The target is a RelE/ParE family toxin from a type II toxin-antitoxin system of a Verrucomicrobiota bacterium. Its site is a largely helical surface, bordered by strand, that mixes hydrophobic, polar and acidic side chains.

Target sequence: MGLEIRLTKRAEEDLNEIFNYVAQDNPDAAERFAQRLLKRTEILRTFPNAGRTFRKRERIRRLVEGPILILYTVHLQARQVEIRRFWHGARGTPKGDDI

The binder is a nanobody, numbered sequentially rather than by an antibody scheme.

Starting sequence: QVQLAETGGGLVQPGGARTLSCAASESILSFNKVGWYRQAPGKPRELVAEIYGAGPIRYGDSLKGRFTISRDNAANTVNLQMNNLAPEDTALYYCNARRIGSLGFVDYWGQGTQVTVSS

All structures and binding outcomes here come from computation, not experiment. Each step mutates the running best, initially the starting nanobody.

## Step 1: Positions 32, 54, 100 and 102

Asn32Leu, Ala54Ser, Ile100Met and Ser102Phe together are predicted to be very harmful, and no reliable binding mode emerges. Leucine cannot make the hydrogen bond from Asn32 in CDR1 to target Asn16, nor phenylalanine the one from Ser102 in CDR3 to target Arg6. Either loss could matter, but the four effects cannot be separated.

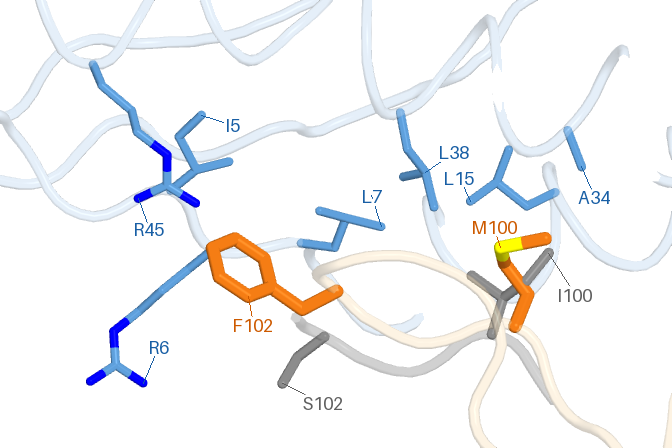
Ile100Met and Ser102Phe, with old side chains gray, new ones orange and target residues, including Arg6, Leu7 and Leu15, blue. In every panel, a dashed line is a polar contact in that particular model; the text follows the consensus of the predictions, so the two can differ.

## Step 2: Positions 33, 100, 101 and 105

Combining Lys33Thr, Ile100Pro, Gly101Val and Phe105Ser is predicted to do great harm, leaving the complex uncertain. Originally, Lys33 pairs with target Glu31, Ile100 packs against target Leu15 and Asn16, and Phe105 covers target Phe19, Ala34, Gln35 and Leu38. The variant probably sacrifices both charge pairing and hydrophobic burial.

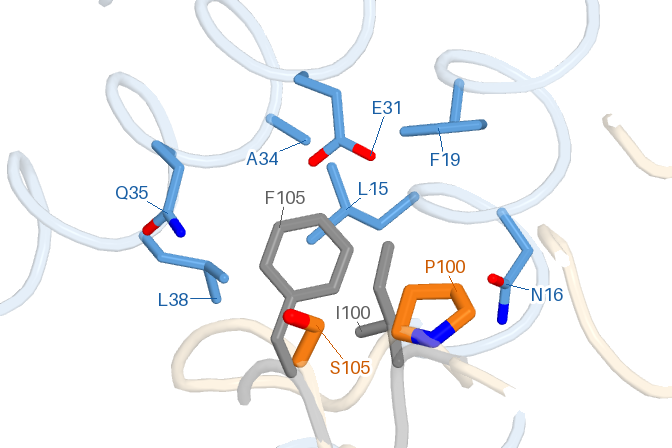
Ile100Pro and Phe105Ser, overlaid on the earlier pose, near target Leu15, Phe19 and Leu38.

## Step 3: Positions 98 and 100

Arg98Phe with Ile100Val is predicted to be harmful. In CDR3, Phe98 trades a salt bridge with target Glu31 for packing on target Phe19, which binder Phe105 stops contacting. The shorter Val100 keeps target Leu15 but loses its packing and backbone hydrogen bond with target Asn16. The new aromatic contact apparently cannot repay these losses.

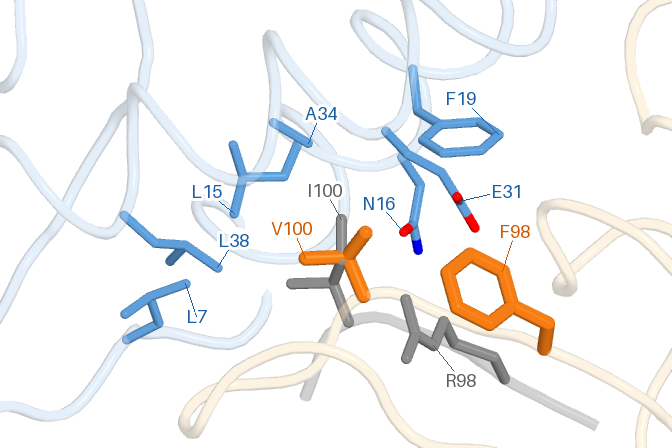
Arg98Phe and Ile100Val with target Leu15, Asn16, Phe19 and Glu31.

## Step 4: Positions 33, 52, 98 and 101

Lys33Ile, Tyr52Glu, Arg98His and Gly101Asp are predicted to be severely harmful as a set, yielding no dependable pose. Both binder residues that pair with target Glu31 are replaced, as is the CDR2 ring lying on target Phe19 and Pro27. Adding two carboxylates near an acidic surface may compound the damage.

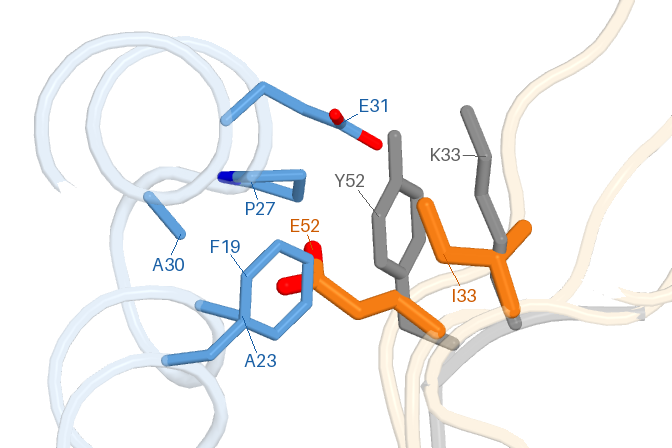
Tyr52Glu and Lys33Ile, superposed on the earlier pose, beside target Phe19, Pro27 and Glu31.

## Step 5: Positions 54 and 101

The pair Ala54Ser and Gly101Pro is predicted to be very harmful, with no convincing placement of the binder. Ala54 rests on target Ala23 and Gln24, while Gly101 only grazes the target. These modest contacts do not explain the result, though proline may restrict the shape of CDR3.

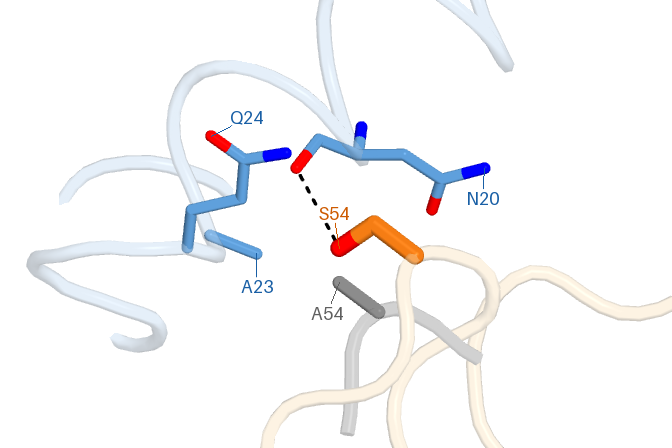
Ala54Ser with target Asn20, Ala23 and Gln24.

## Step 6: Position 32

On its own, Asn32Ser is predicted to be harmful. Serine still packs against target Phe19 but loses the hydrogen bond to target Asn16, and binder Ser102 loses its backbone pairing with target Leu7. Being polar seems insufficient here: the reach and geometry of the asparagine amide probably matter.

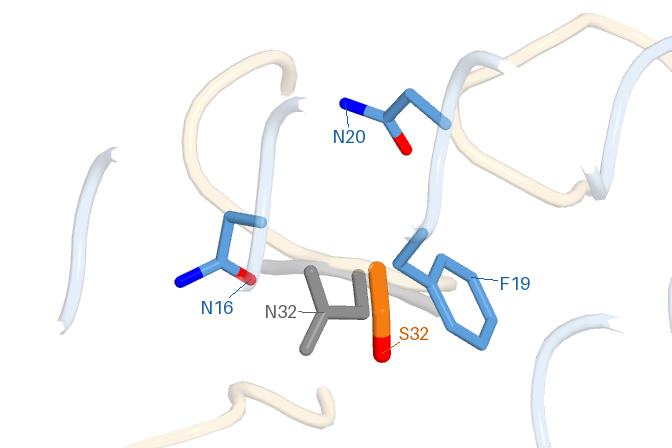
Asn32Ser with target Asn16, Phe19 and Asn20.

## Step 7: Position 53

Gly53Leu is predicted to be helpful. Glycine at this CDR2 position has no stable contact, whereas leucine brushes target Asn20, and binder Asn32 gains a hydrogen bond to that same residue. The benefit may be partly indirect, with leucine settling its neighbors. This variant becomes the running best.

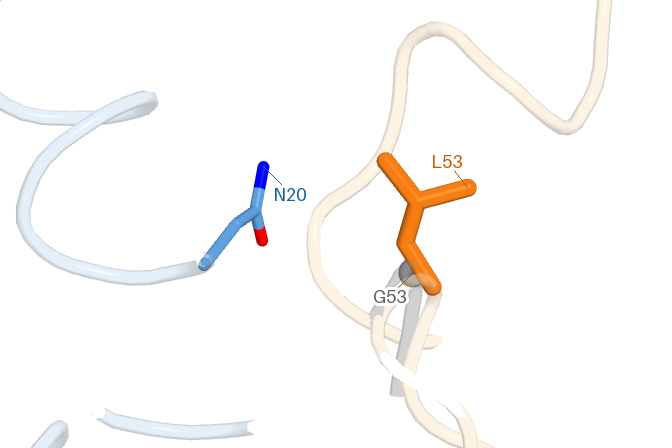
Gly53Leu beside target Asn20.

## Step 8: Positions 98, 100, 102 and 103

Together, Arg98Glu, Ile100Met, Ser102Asn and Leu103Phe are predicted to be strongly harmful. Glu98 puts a negative charge beside target Glu31, replacing a salt bridge with likely repulsion. Met100 gains target Leu38 but loses Phe19, Asn102 still hydrogen-bonds to target Leu7 and Glu12, and position 103 remains peripheral. Charge reversal is the clearest suspect, although it is not isolated.

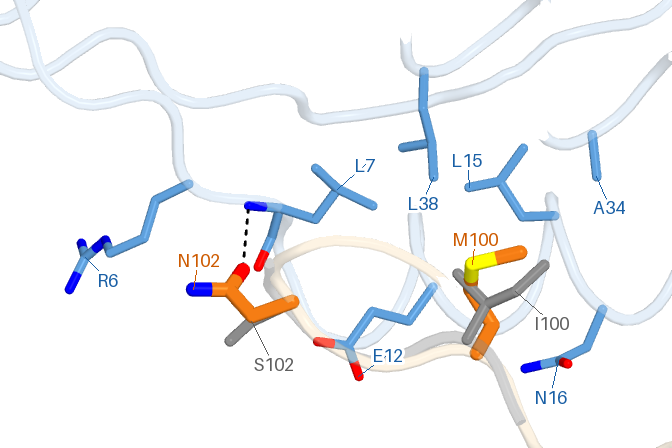
Ile100Met and Ser102Asn with target Leu7, Glu12, Leu15, Asn16 and Leu38.

## Step 9: Positions 30, 54, 101 and 104

The combination of Ser30Lys, Ala54Ile, Gly101Leu and Gly104Arg is predicted to be helpful. Ile54 keeps its packing on target Gln24 and adds a backbone-to-backbone hydrogen bond there, while the other three new residues make little or no contact. Elsewhere, binder Leu53 packs against target Asn20, Arg58 against target Pro27, and Ile100 against target Leu38.

These gains seem to outweigh losses that include the salt bridge from binder Lys33 to target Glu31 and the backbone pairing of binder Ser102 with target Leu7. No single mutation can be credited, and all four enter the running best.

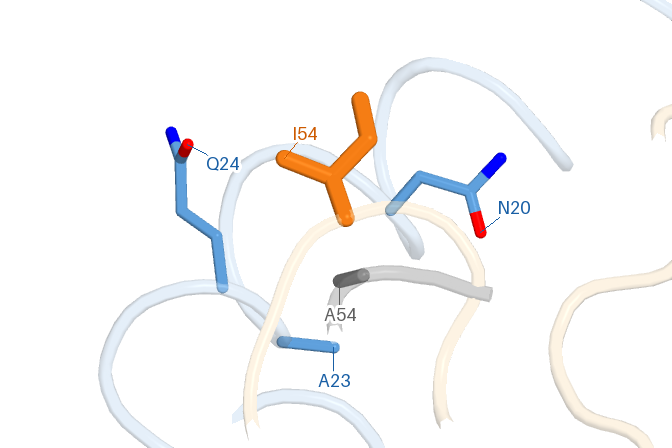
Ala54Ile with target Asn20, Ala23 and Gln24.

## Step 10: Positions 52 and 103

Tyr52Phe plus Leu103Pro is predicted to be very harmful, and the pose becomes unreliable. In the running best, Leu103 now nestles among target Ile5, Leu7, Leu38, Thr41 and Glu42. Proline would fill this largely hydrophobic patch poorly and constrain the loop. Phe52 keeps the ring that meets target Phe19 and Pro27, but the missing hydroxyl's role is unresolved.

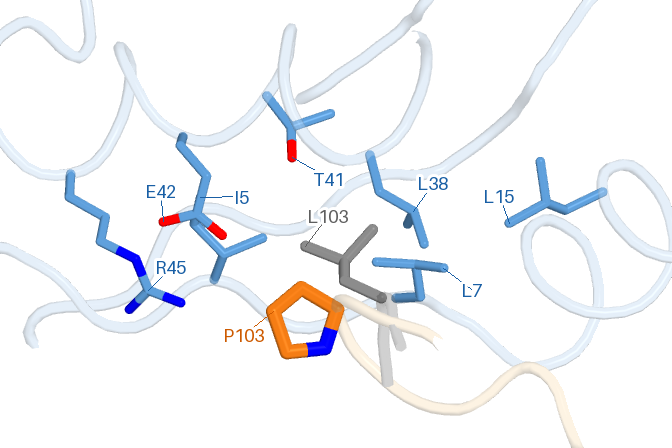
Leu103Pro with target Ile5, Leu7, Leu38, Thr41 and Glu42.

## Step 11: Positions 53, 54, 103 and 105

Leu53Val, Ile54Leu, Leu103Phe and Phe105Leu are jointly predicted to be highly harmful. Val53 and Phe103 retain their predecessors' partners, but Leu54 lacks the backbone bond to target Gln24. Leu105 gives up the ring's packing on target Phe19, Glu31 and Ala34 for glancing contacts. Keeping every side chain hydrophobic does not preserve the fit.

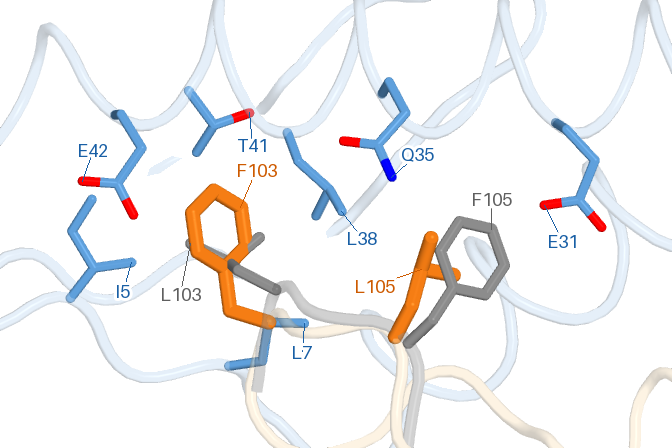
Leu103Phe and Phe105Leu with target Ile5, Leu7, Glu31, Gln35 and Leu38.

## Step 12: Positions 56 and 100

Pro56Thr with Ile100Gly is predicted to cause major harm, with no trustworthy complex. Pro56 sits against target Gln24 and Pro27, and Ile100 spans target Leu15, Phe19 and Leu38. Glycine removes that hydrophobic side chain entirely, and both substitutions may loosen their loops.

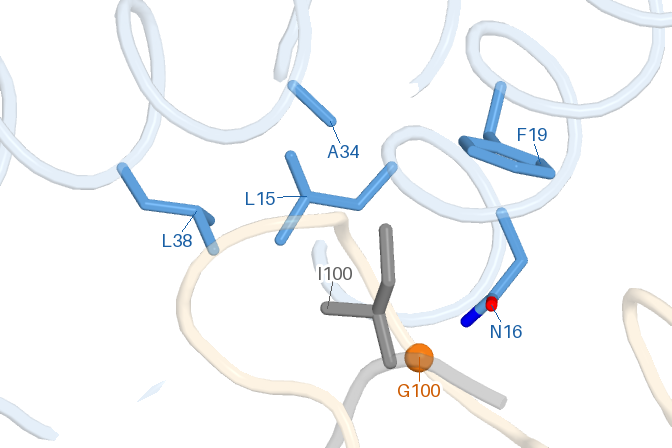
Ile100Gly, placed on the earlier pose, with target Leu15, Phe19 and Leu38.

## Step 13: Position 105

Even alone, Phe105Leu is predicted to be very harmful. Leucine packs only on target Gln35, abandoning Phe19, Glu31 and Ala34, and binder Ile100 loses its backbone hydrogen bond to target Asn16. The broad, flat ring probably both covers the helical surface and positions CDR3. This mutation could account for much of the loss in step 11.

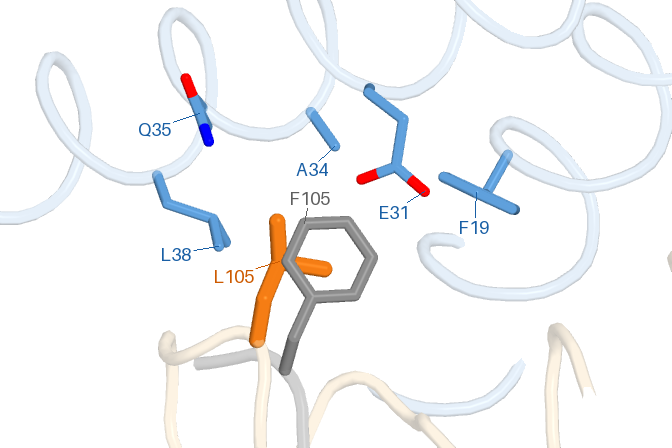
Phe105Leu with target Phe19, Glu31, Ala34 and Gln35.

## Step 14: Positions 52, 99, 104 and 105

Making Tyr52Trp, Arg99Lys, Arg104Ile and Phe105Leu at once is predicted to be strongly harmful. Trp52 extends its packing to target Ala23 and Glu31, while positions 99 and 104 lose their faint contacts. Leu105 reaches target Phe19 and Glu31 but not Ala34, and binder Ile100 again loses its bond to target Asn16. With Phe105Leu present, tryptophan's own merit remains unknown.

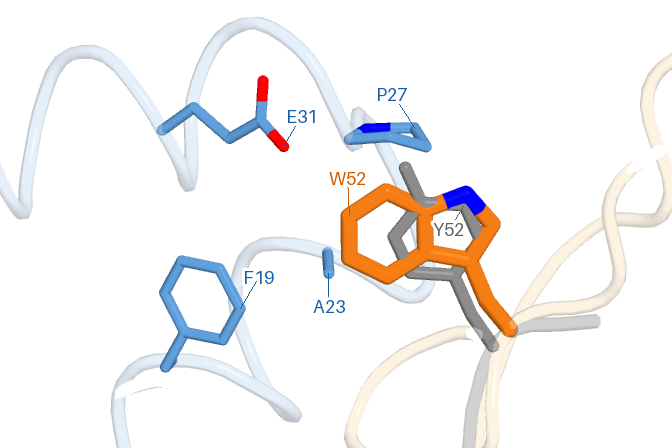
Tyr52Trp with target Phe19, Ala23, Pro27 and Glu31.

## Step 15: Positions 54, 55, 98 and 103

A large harmful effect is predicted for Ile54Arg, Gly55Ser, Arg98Ala and Leu103Thr. Arg54 lacks the backbone bond to target Gln24, Ser55 makes no lasting contact, and Ala98 cannot pair with target Glu31. The smaller, more polar Thr103 merely skims target Leu7 and Leu38. Several attachment points thus appear to weaken together.

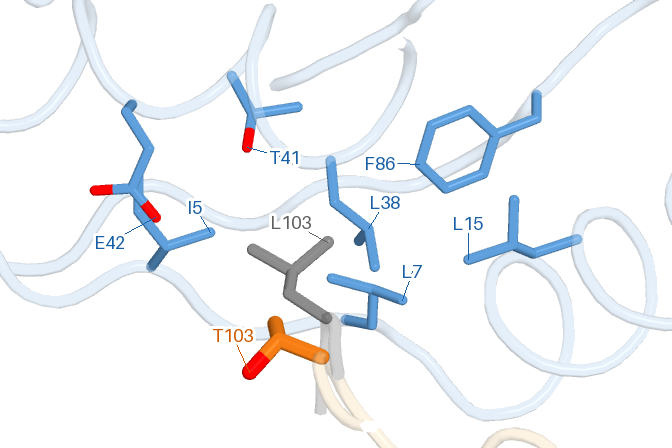
Leu103Thr with target Ile5, Leu7, Leu38, Thr41 and Glu42.

## Step 16: Positions 54 and 102

Ile54Tyr together with Ser102Arg is predicted to be helpful. Tyr54 gives up the backbone bond to target Gln24 but packs along target Glu17, Asn20 and Gln24, and hydrogen-bonds to Glu17. A ring tipped with a hydroxyl suits such a polar surface. Arg102 keeps the backbone hydrogen bond to target Glu12. The contacts point toward tyrosine, but neither mutation is tested alone, and both join the running best.

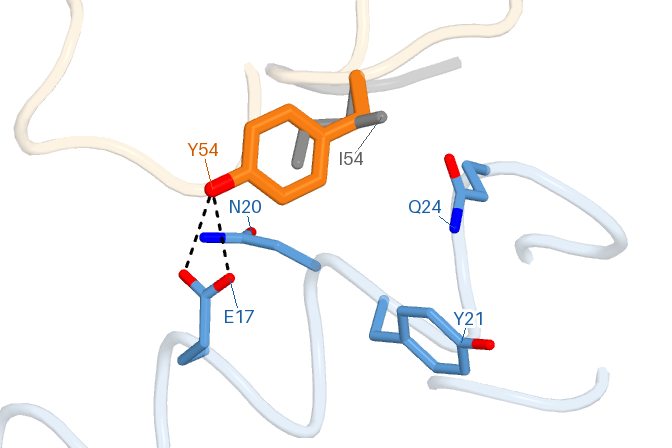
Ile54Tyr with target Glu17, Asn20, Tyr21 and Gln24.

## Step 17: Positions 32, 58, 101 and 105

Asn32Asp, Arg58Gln, Leu101Ile and Phe105Met are predicted to be very harmful in combination, giving no credible pose. Aspartate lacks the donor group of Asn32, which bonds to target Asn16 and Asn20. Glutamine cannot keep the salt bridge from Arg58 to target Asp28, and methionine removes the Phe105 ring. Any of these could contribute, whereas Leu101 has little contact to lose.

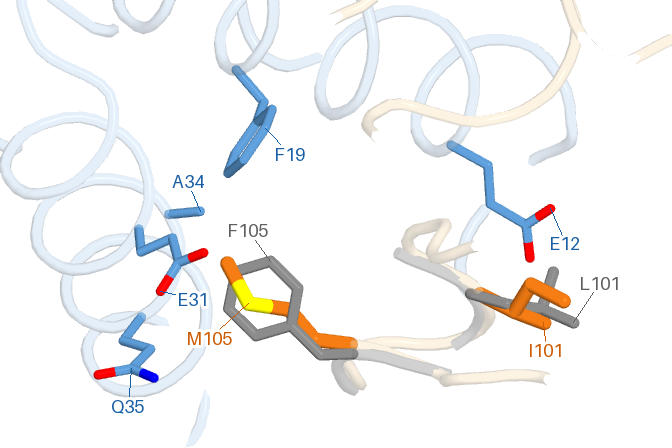
Phe105Met and Leu101Ile with target Glu12, Phe19, Glu31, Ala34 and Gln35.

## What the target wants

The best design overall comes from step 16 and carries Ser30Lys, Gly53Leu, Ala54Tyr, Gly101Leu, Ser102Arg and Gly104Arg. It is predicted to bind far better than the starting nanobody, with a confidently modelled interface.

Final sequence: QVQLAETGGGLVQPGGARTLSCAASESILKFNKVGWYRQAPGKPRELVAEIYLYGPIRYGDSLKGRFTISRDNAANTVNLQMNNLAPEDTALYYCNARRILRLRFVDYWGQGTQVTVSS

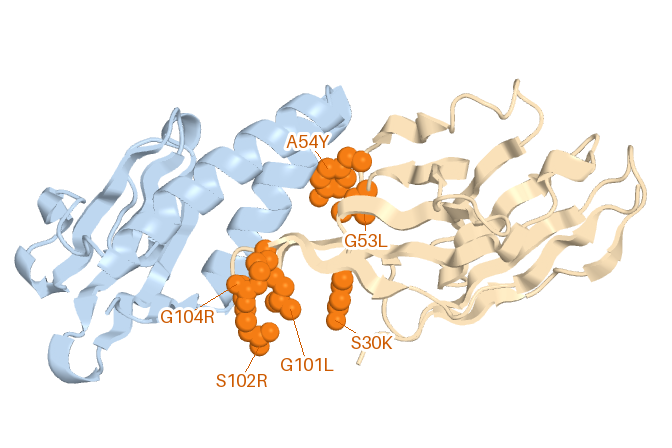
The final complex, with the target pale blue, the binder pale orange and side chains that differ from the start as orange spheres.

The predictions favor a hydrophobic CDR3 core: Ile100 against target Leu15, Phe19 and Leu38, Leu103 against target Ile5, Leu7 and Leu38, and an aromatic Phe105 over target Phe19 and Ala34. In CDR2, they favor Tyr52 and Pro56 around target Pro27, Leu53 against target Asn20, and a large ring with a polar tip at position 54, reaching target Glu17.

Around this packing, the favored design has the Asn32 amide bonding to target Asn16 and Asn20, and positive Arg58 and Arg98 facing target Asp28 and Glu31. Single mutations directly support Asn32, Leu53 and Phe105; the other preferences rest on contacts and combined changes.

The predictions argue against shrinking the hydrophobic anchors, removing the ring at 105, putting proline in the contacting stretch of CDR3, and bringing negative charge near the target's acidic residues. They favor adding contact at the edge of CDR2 while keeping the core intact.